The target is 30S ribosomal protein S23 from Bacteroidota, possibly a single domain of it: MAKINRFEELDVWQLARQVSDDIYWLTQKGTFSKDFELKNQINWASGSIMDNIAEGFRRANRAEFILFLGYSSGSGTEVKSQLYRALDRHHVTLDCFNELYARTDRIGNMLFWLIQSLKKSPVRGLRYKVDEPEIAYLVEDFPDLAP

The starting design is a 64-residue minibinder: SLSNEETVALILELIRKAVAESRKELKAAGINPDDPGDYISEDEMLQIAKVLYFFQDRDEKKAQ

Structure prediction before any mutation:
């Protein structure tokens, strides 16, 4: 319960998976299914969101995770832009556009806060590899945790 | 020594501090800090704390 060991446990990955799946089925219907270039672009971009989160999570260090989360963030922005094209071409209703845009935007915000936290966390600098009491050092850094 | 849950709780306070710092930076840059704040919940901060703990735990195991 206190640990996350697999990328599948990440809420942001699960939401990206849902968006990717919904976009896939959306592009199989109506006029969207016949716009082959846009259909391929948005399926590629939406799949890249979840794939880059997964790849970054399995990397050995935080710097590489941050790099891949940045790639996911870029792909999410790409999906939002492509949704406007789908809307303008009448492939999707306004309600469908709004719903997918909101979930994709939420993924972007979740990625933003994850990246900021990884960049700014003193835990990275604690050097737990050198036999110092990790817990004692952590407590010294966070006096606000005292009741 | 602290349990896994206690360790995550301490890391969560790190995350709260980092979020607060990021909100100050956005405000100083003229960006409305409430926009990003509307998109991060306690559950999301807790998950981030668990991710940080995951990378910490792996580093300790590799060092051994």
């Amino acid at each position: 319960m206190a640990k996350i060991n697999r990328f599948e446990e990440l809420d942001v990955w699960q939401l990206a998976r849902q968006v990717s799946d919904d976009i896939y089925w959306l592009t199989q219907k109506g006029t969207f299914s016949k716009d082959f270039e846009l259909k391929n672009q948005i399926n590629w971009a939406s799949g890249s969101i979840m794939d880059n989160i997964a790849e970054g999570f399995r990397r050995a260090n935080r710097a590489e995770f941050i790099l891949f989360l940045g790639y996911s963030s870029g792909s999410g922005t790409e999906v939002k832009s492509q949704l406007y094209r789908a809307l303008d071409r009448h492939h999707v209703t306004l309600d469908c556009f709004n719903e997918l845009y909101a979930r994709t935007d939420r993924i972007g915000n979740m990625l933003f806060w994850l990246i900021q936290s990884l960049k700014k966390s003193p835990v990275r600098g604690l050097r737990y590899k050198v036999d110092e009491p990790e817990i004692a050092y952590l407590v010294e850094d966070f006096p606000d945790l005292a009741p | 020594s602290l349990s896994n849950e206690e360790t995550v709780a301490l890391i969560l306070e790190l995350i709260r501090k980092a979020v607060a710092e990021s909100r100050k930076e956005l405000k100083a840059a003229g960006i409305n800090p409430d926009d990003p704040g509307d998109y991060i919940s306690e559950d999301e901060m807790l998950q981030i704390a668990k991710v940080l703990y995951f990378f910490q735990d792996r580093d300790e195991k590799k060092a051994q």

All structures here are computed, and every gain, loss or unchanged result is an estimate, not a measurement.

The binder has two helices joined by a loop. Helix 1 and the loop lie along the target helix bearing W113, S117 and K120. Helix 2 runs between the target's N-terminal segment and a largely nonpolar surface that includes F57, F65, L114 and L118. Each step mutates the parent sequence, meaning the best design so far.

## Step 1: Q47N/R58L

In helix 2, Q47 rests against target I4, L10 and D11 and hydrogen-bonds to D11 and the E9 and D11 backbone. Binder R58 grazes the target's own R58. The variant ranks higher and becomes the parent sequence. In a shifted pose, N47 keeps the hydrogen bonds and L58 meets target A60. A better fit or less repulsion between arginines could be responsible.

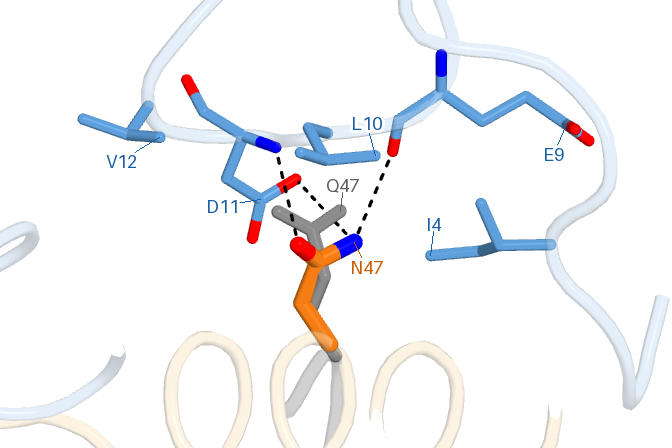
Q47N, with the old side chain gray, the new one orange, and target I4, E9, L10, D11 and V12 blue. These views use one predicted model apiece and draw its polar contacts as dashes; the text goes by what most predictions agree on, which may be fewer bonds.

## Step 2: S1K/I40L/F55L

S1 has no lasting contact, loop residue I40 touches target W113, and F55 in helix 2 nestles among target F57, A60, N61, R62, F65 and L118. Predicted affinity falls sharply, and the mutations are dropped. No reliable pose emerges, so loss of the enclosed aromatic ring is only a plausible cause.

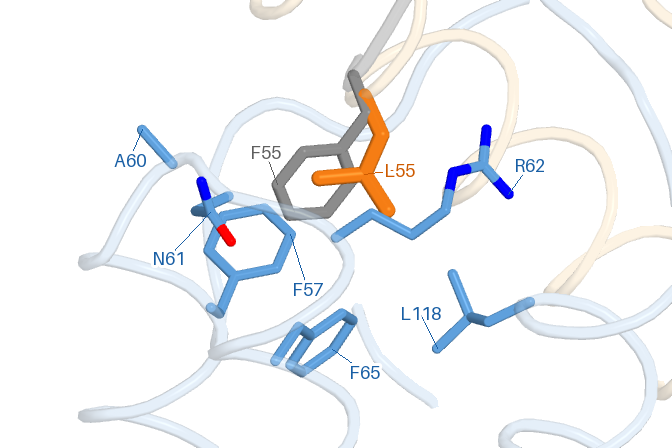
F55L with target F57, R62, F65 and L118.

## Step 3: G37N/E60W

The backbone of loop residue G37 hydrogen-bonds to target N109, while E60 in helix 2 has no steady partner. This pair ranks lower and is set aside. The pose moves, N37 only brushes target D105 and N109, and W60 finds no stable contact. The loop may need glycine's flexibility.

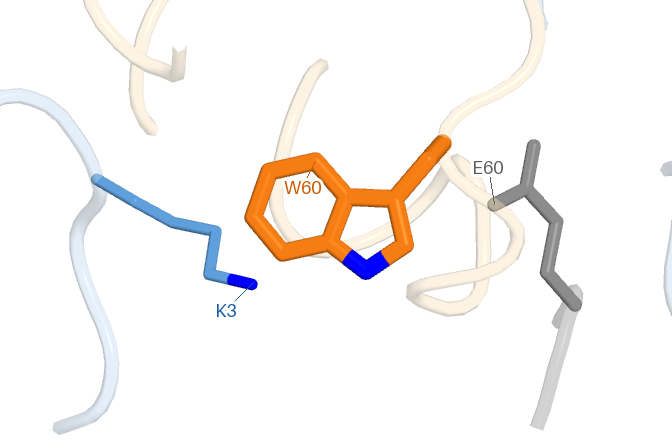
E60W near target K3, with the old binder laid onto the new pose.

## Step 4: L2Y/Y39W

L2, near the binder's N-terminus, is unengaged, and Y39 in the loop leans on target R106. Predicted affinity holds about level, so the parent sequence stays. W39 retains that contact and adds a backbone hydrogen bond to target N109, while Y2 skims target L126. The extra bulk brings no evident benefit.

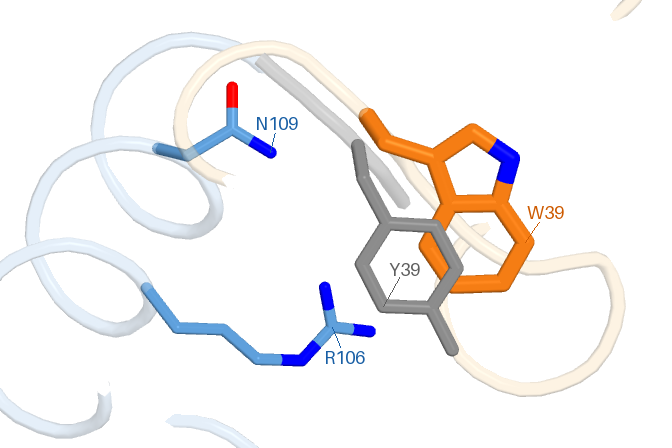
Y39W beside target R106 and N109.

## Step 5: V19I/P36N

V19 in helix 1 touches target W113, whereas loop residue P36 has no steady contact in the parent sequence. The ranking barely moves, and neither mutation is kept. I19 meets the same tryptophan, suggesting that either branched side chain can serve here.

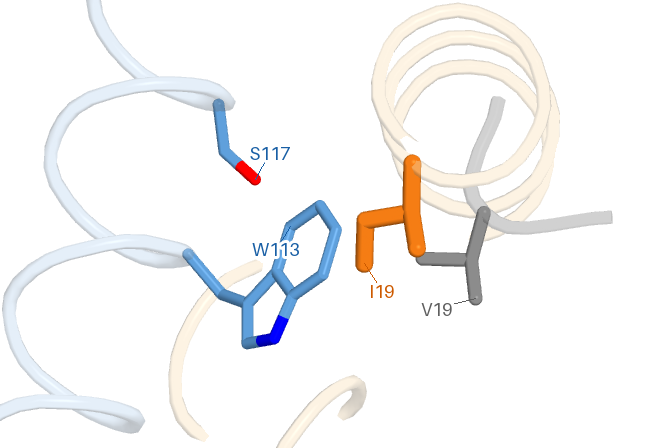
V19I with target W113 and S117.

## Step 6: L10V/I40V/F54V

Binder L10 in helix 1 contacts target L126, I40 contacts W113, and F54 in helix 2 lies against target N5 and F57. The modelled interface deteriorates badly, and the variant is discarded. V40 still reaches W113, but V10 disengages and V54 touches target I4 instead. Binder N47 also loses a hydrogen bond to D11. Valine may be too short at 54, though that mutation is not isolated.

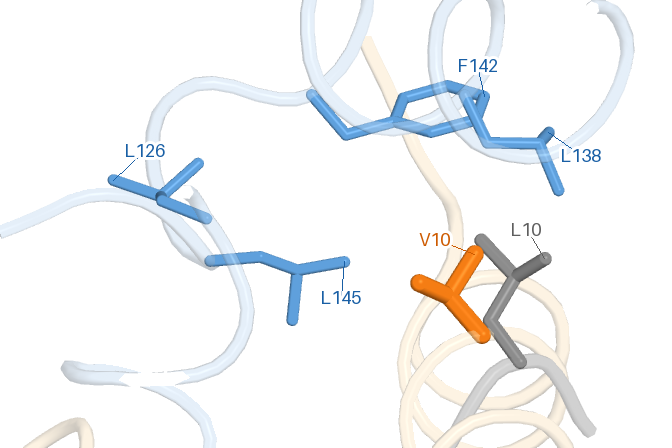
L10V with target L126, L138, F142 and L145.

## Step 7: L2A/L10M

Binder L2 has no regular partner, and L10 rests on target L126. The variant ranks about the same and is not adopted. The pose shifts, neither new residue holds a contact, and binder G37 loses its bond to target N109. The L126 contact therefore looks dispensable, which points to the other mutations in step 6.

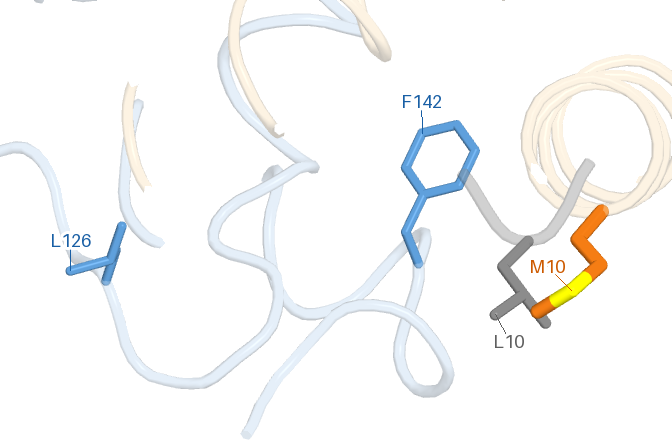
L10M near target L126 and F142.

## Step 8: A18L/E44Y

A18 in helix 1 makes no persistent contact. E44 in helix 2 forms a salt bridge with target R106 and touches M110. The variant is predicted to bind more tightly, and both mutations carry forward. L18 reaches target S117 and K120, while Y44 lies against D11 and M110 and hydrogen-bonds to the M110 backbone. Together, the larger side chains probably bury enough surface to outweigh the lost salt bridge.

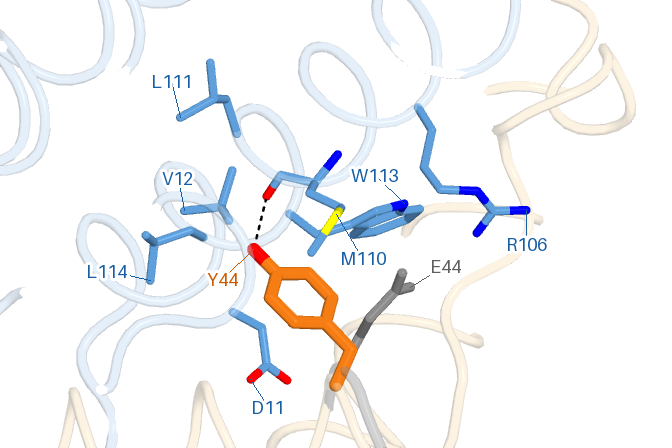
E44Y among target D11, R106, M110 and W113.

## Step 9: V19I/I48F

V19 touches target W113, and I48 in helix 2 sits against W113 and L114. This combination ranks far lower, leaving the parent sequence in place. F48 adds target M110, but the pose shifts, I19 leaves W113, and binder Y44 and N47 each lose a hydrogen bond. Since V19I is tolerated in step 5, crowding by the phenyl ring is the likelier cause.

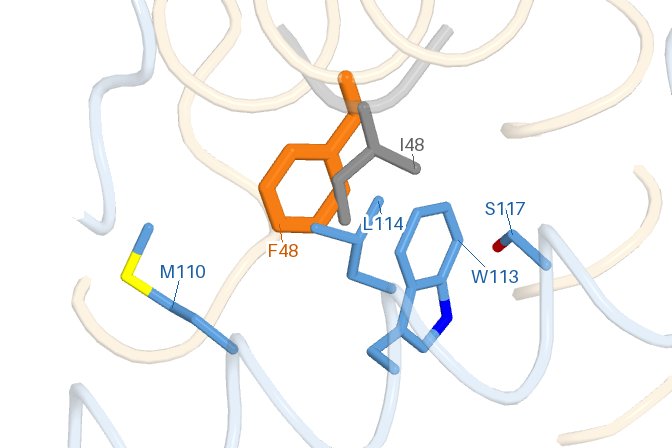
I48F with target M110, W113, L114 and S117.

## Step 10: P36E/F55L

P36 is unengaged, while F55 occupies the pocket lined by target F57, F65 and L118. The variant is predicted to bind more weakly and is dropped. E36 gains no partner, L55 retains only target A60, and binder D59 loses its salt bridge to target R62. Leucine apparently cannot fill the space that the ring spans.

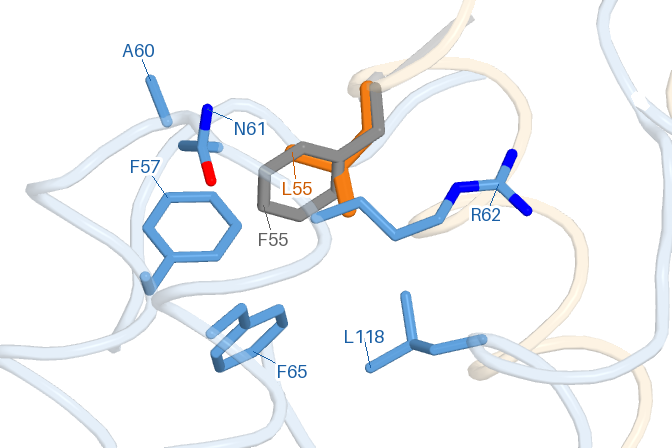
F55L with target F57, A60, N61, R62, F65 and L118.

## Step 11: F54D/K62R

F54 covers target N5 and F57, and K62, near the end of helix 2, hydrogen-bonds to the target A60 backbone. Predicted affinity falls steeply, so neither mutation is retained. D54 touches target I4, and the new arginine only grazes A60. A salt bridge from binder D57 to target R127 does not compensate. As in step 6, removing the aromatic contact with F57 seems costly, and burying a charge may add to the penalty.

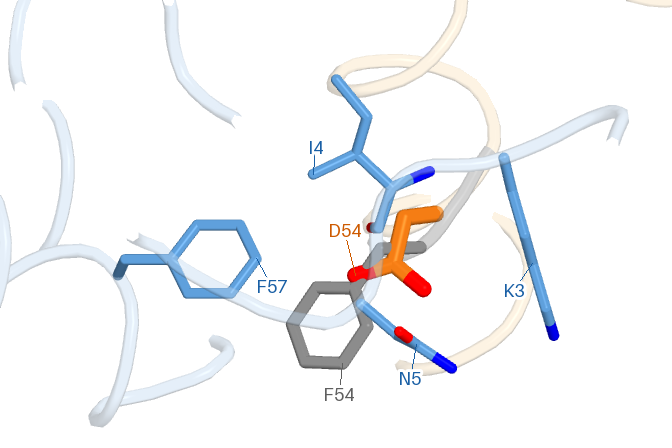
F54D with target K3, I4, N5 and F57.

## Step 12: I11V/G37K

I11 in helix 1 lightly brushes target L126, and the G37 backbone bonds to target N109. The modelled interface deteriorates severely, and the parent sequence stands. Neither replacement holds a contact, and in the shifted pose helix 1 loses contacts with target W113, S117 and P122. Both variants lacking G37 fare worse, yet its hydrogen bond disappears harmlessly in step 7, so loop geometry may matter more than that bond.

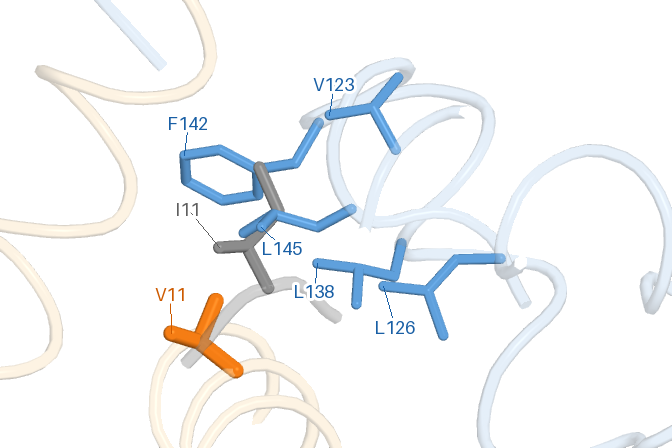
I11V near target V123, L126 and F142.

## Step 13: N4Y/V51I/D59E

N4 in helix 1 touches target A2. In helix 2, V51 contacts target L10 and D59 pairs with target R62. Predicted affinity rises, and all three mutations enter the parent sequence. Y4 spreads over target M1, A2 and K3 and hydrogen-bonds to the A2 backbone. I51 spans target L10 and L114, and E59 preserves the salt bridge. Broader packing likely offsets the loss of binder D57's pairing with K3 and K50's hydrogen bond to M1.

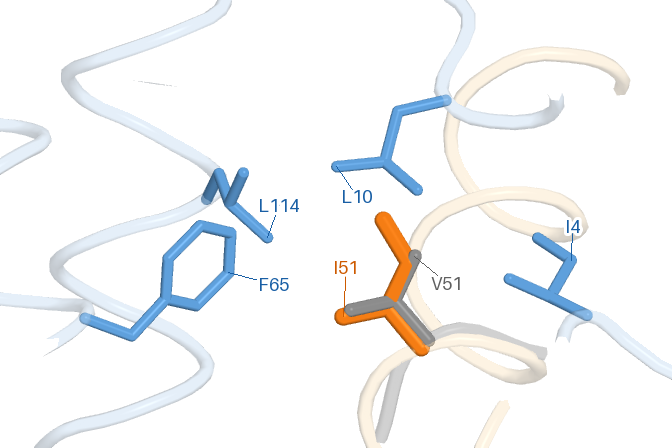
V51I among target I4, L10, F65 and L114.

## Step 14: E13D/F55G

E13 in helix 1 has no steady contact, and F55 fills its pocket beside target F57 and F65. The variant ranks much lower and is discarded. Its pose is too uncertain to describe, but glycine would presumably empty the pocket and could destabilize helix 2.

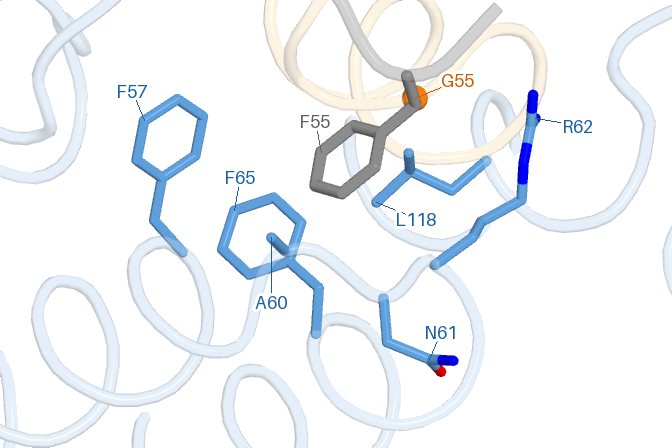
F55G laid onto the earlier design's pose, with target F57, R62, F65 and L118.

## Step 15: Y39T/N47H/Q56F

Y39 leans on target R106, N47 hydrogen-bonds to target E9 and D11, and Q56 in helix 2 skims target R62 and V123. Predicted binding is essentially unchanged, and the parent sequence remains. T39 disengages and F56 settles on V123. H47 keeps the D11 backbone bond and contacts target I4, L10 and D11. Added packing may balance the lost interactions.

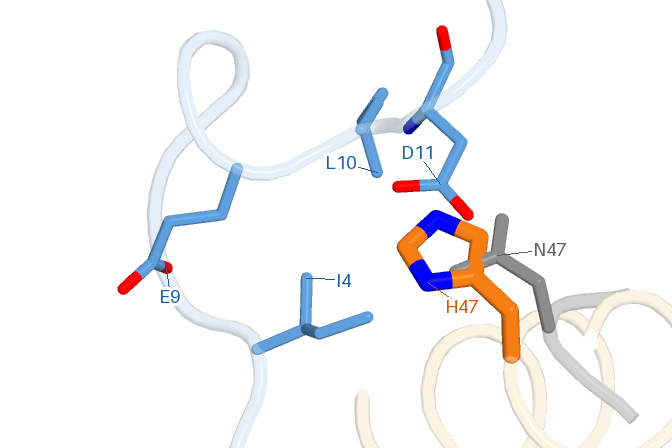
N47H with target I4, E9, L10 and D11.

## Step 16: I11N/S22R

In helix 1, I11 now lacks a steady contact and S22 touches target W113. The modelled interface improves, and both mutations are kept. R22 extends across target F112 and W113, while N11 just reaches target S121, which gains packing from binder L14 and a hydrogen bond from Q56. Arginine's long chain and flat charged tip suit aromatic surfaces, but either mutation could supply the gain.

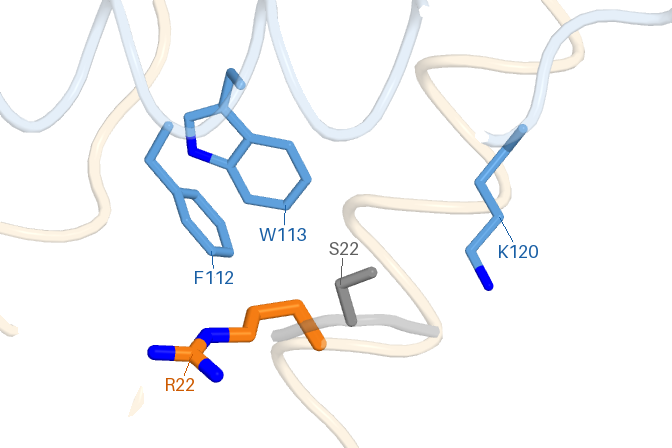
S22R beside target F112, W113 and K120.

## The resulting design

The best design is the step 16 variant, which ranks far higher than the start and carries N4Y/I11N/A18L/S22R/E44Y/Q47N/V51I/R58L/D59E: SLSYEETVALNLELIRKLVAERRKELKAAGINPDDPGDYISEDYMLNIAKILYFFQDLEEKKAQ

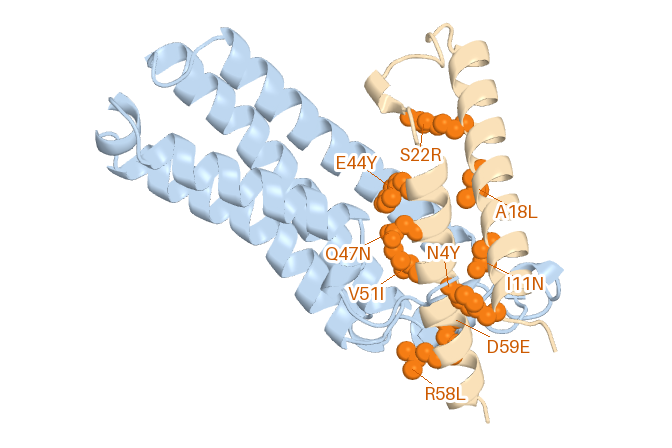
The final complex, with the target pale blue, the binder pale orange and side chains that differ from the start as orange spheres.

## What this target wants

The predictions favor an interface carried by binder helix 2. It has phenylalanines at 54 and 55 around target F57, and branched aliphatic residues at 48 and 51 against target W113, L114 and L10. Tyrosine at 44 and a hydrogen-bonding residue at 47 engage the region around target D11, and an acid at 59 pairs with target R62.

On helix 1, the favored designs have tyrosine at 4 over the target's N-terminus, leucine at 18 against target K120, and arginine at 22 across target F112 and W113, although none is tested alone. Binder positions 2 and 39 appear tolerant. The predictions argue against shrinking 54 or 55, putting an acid at 54, forcing an aromatic ring into 48, or replacing the loop glycine at 37.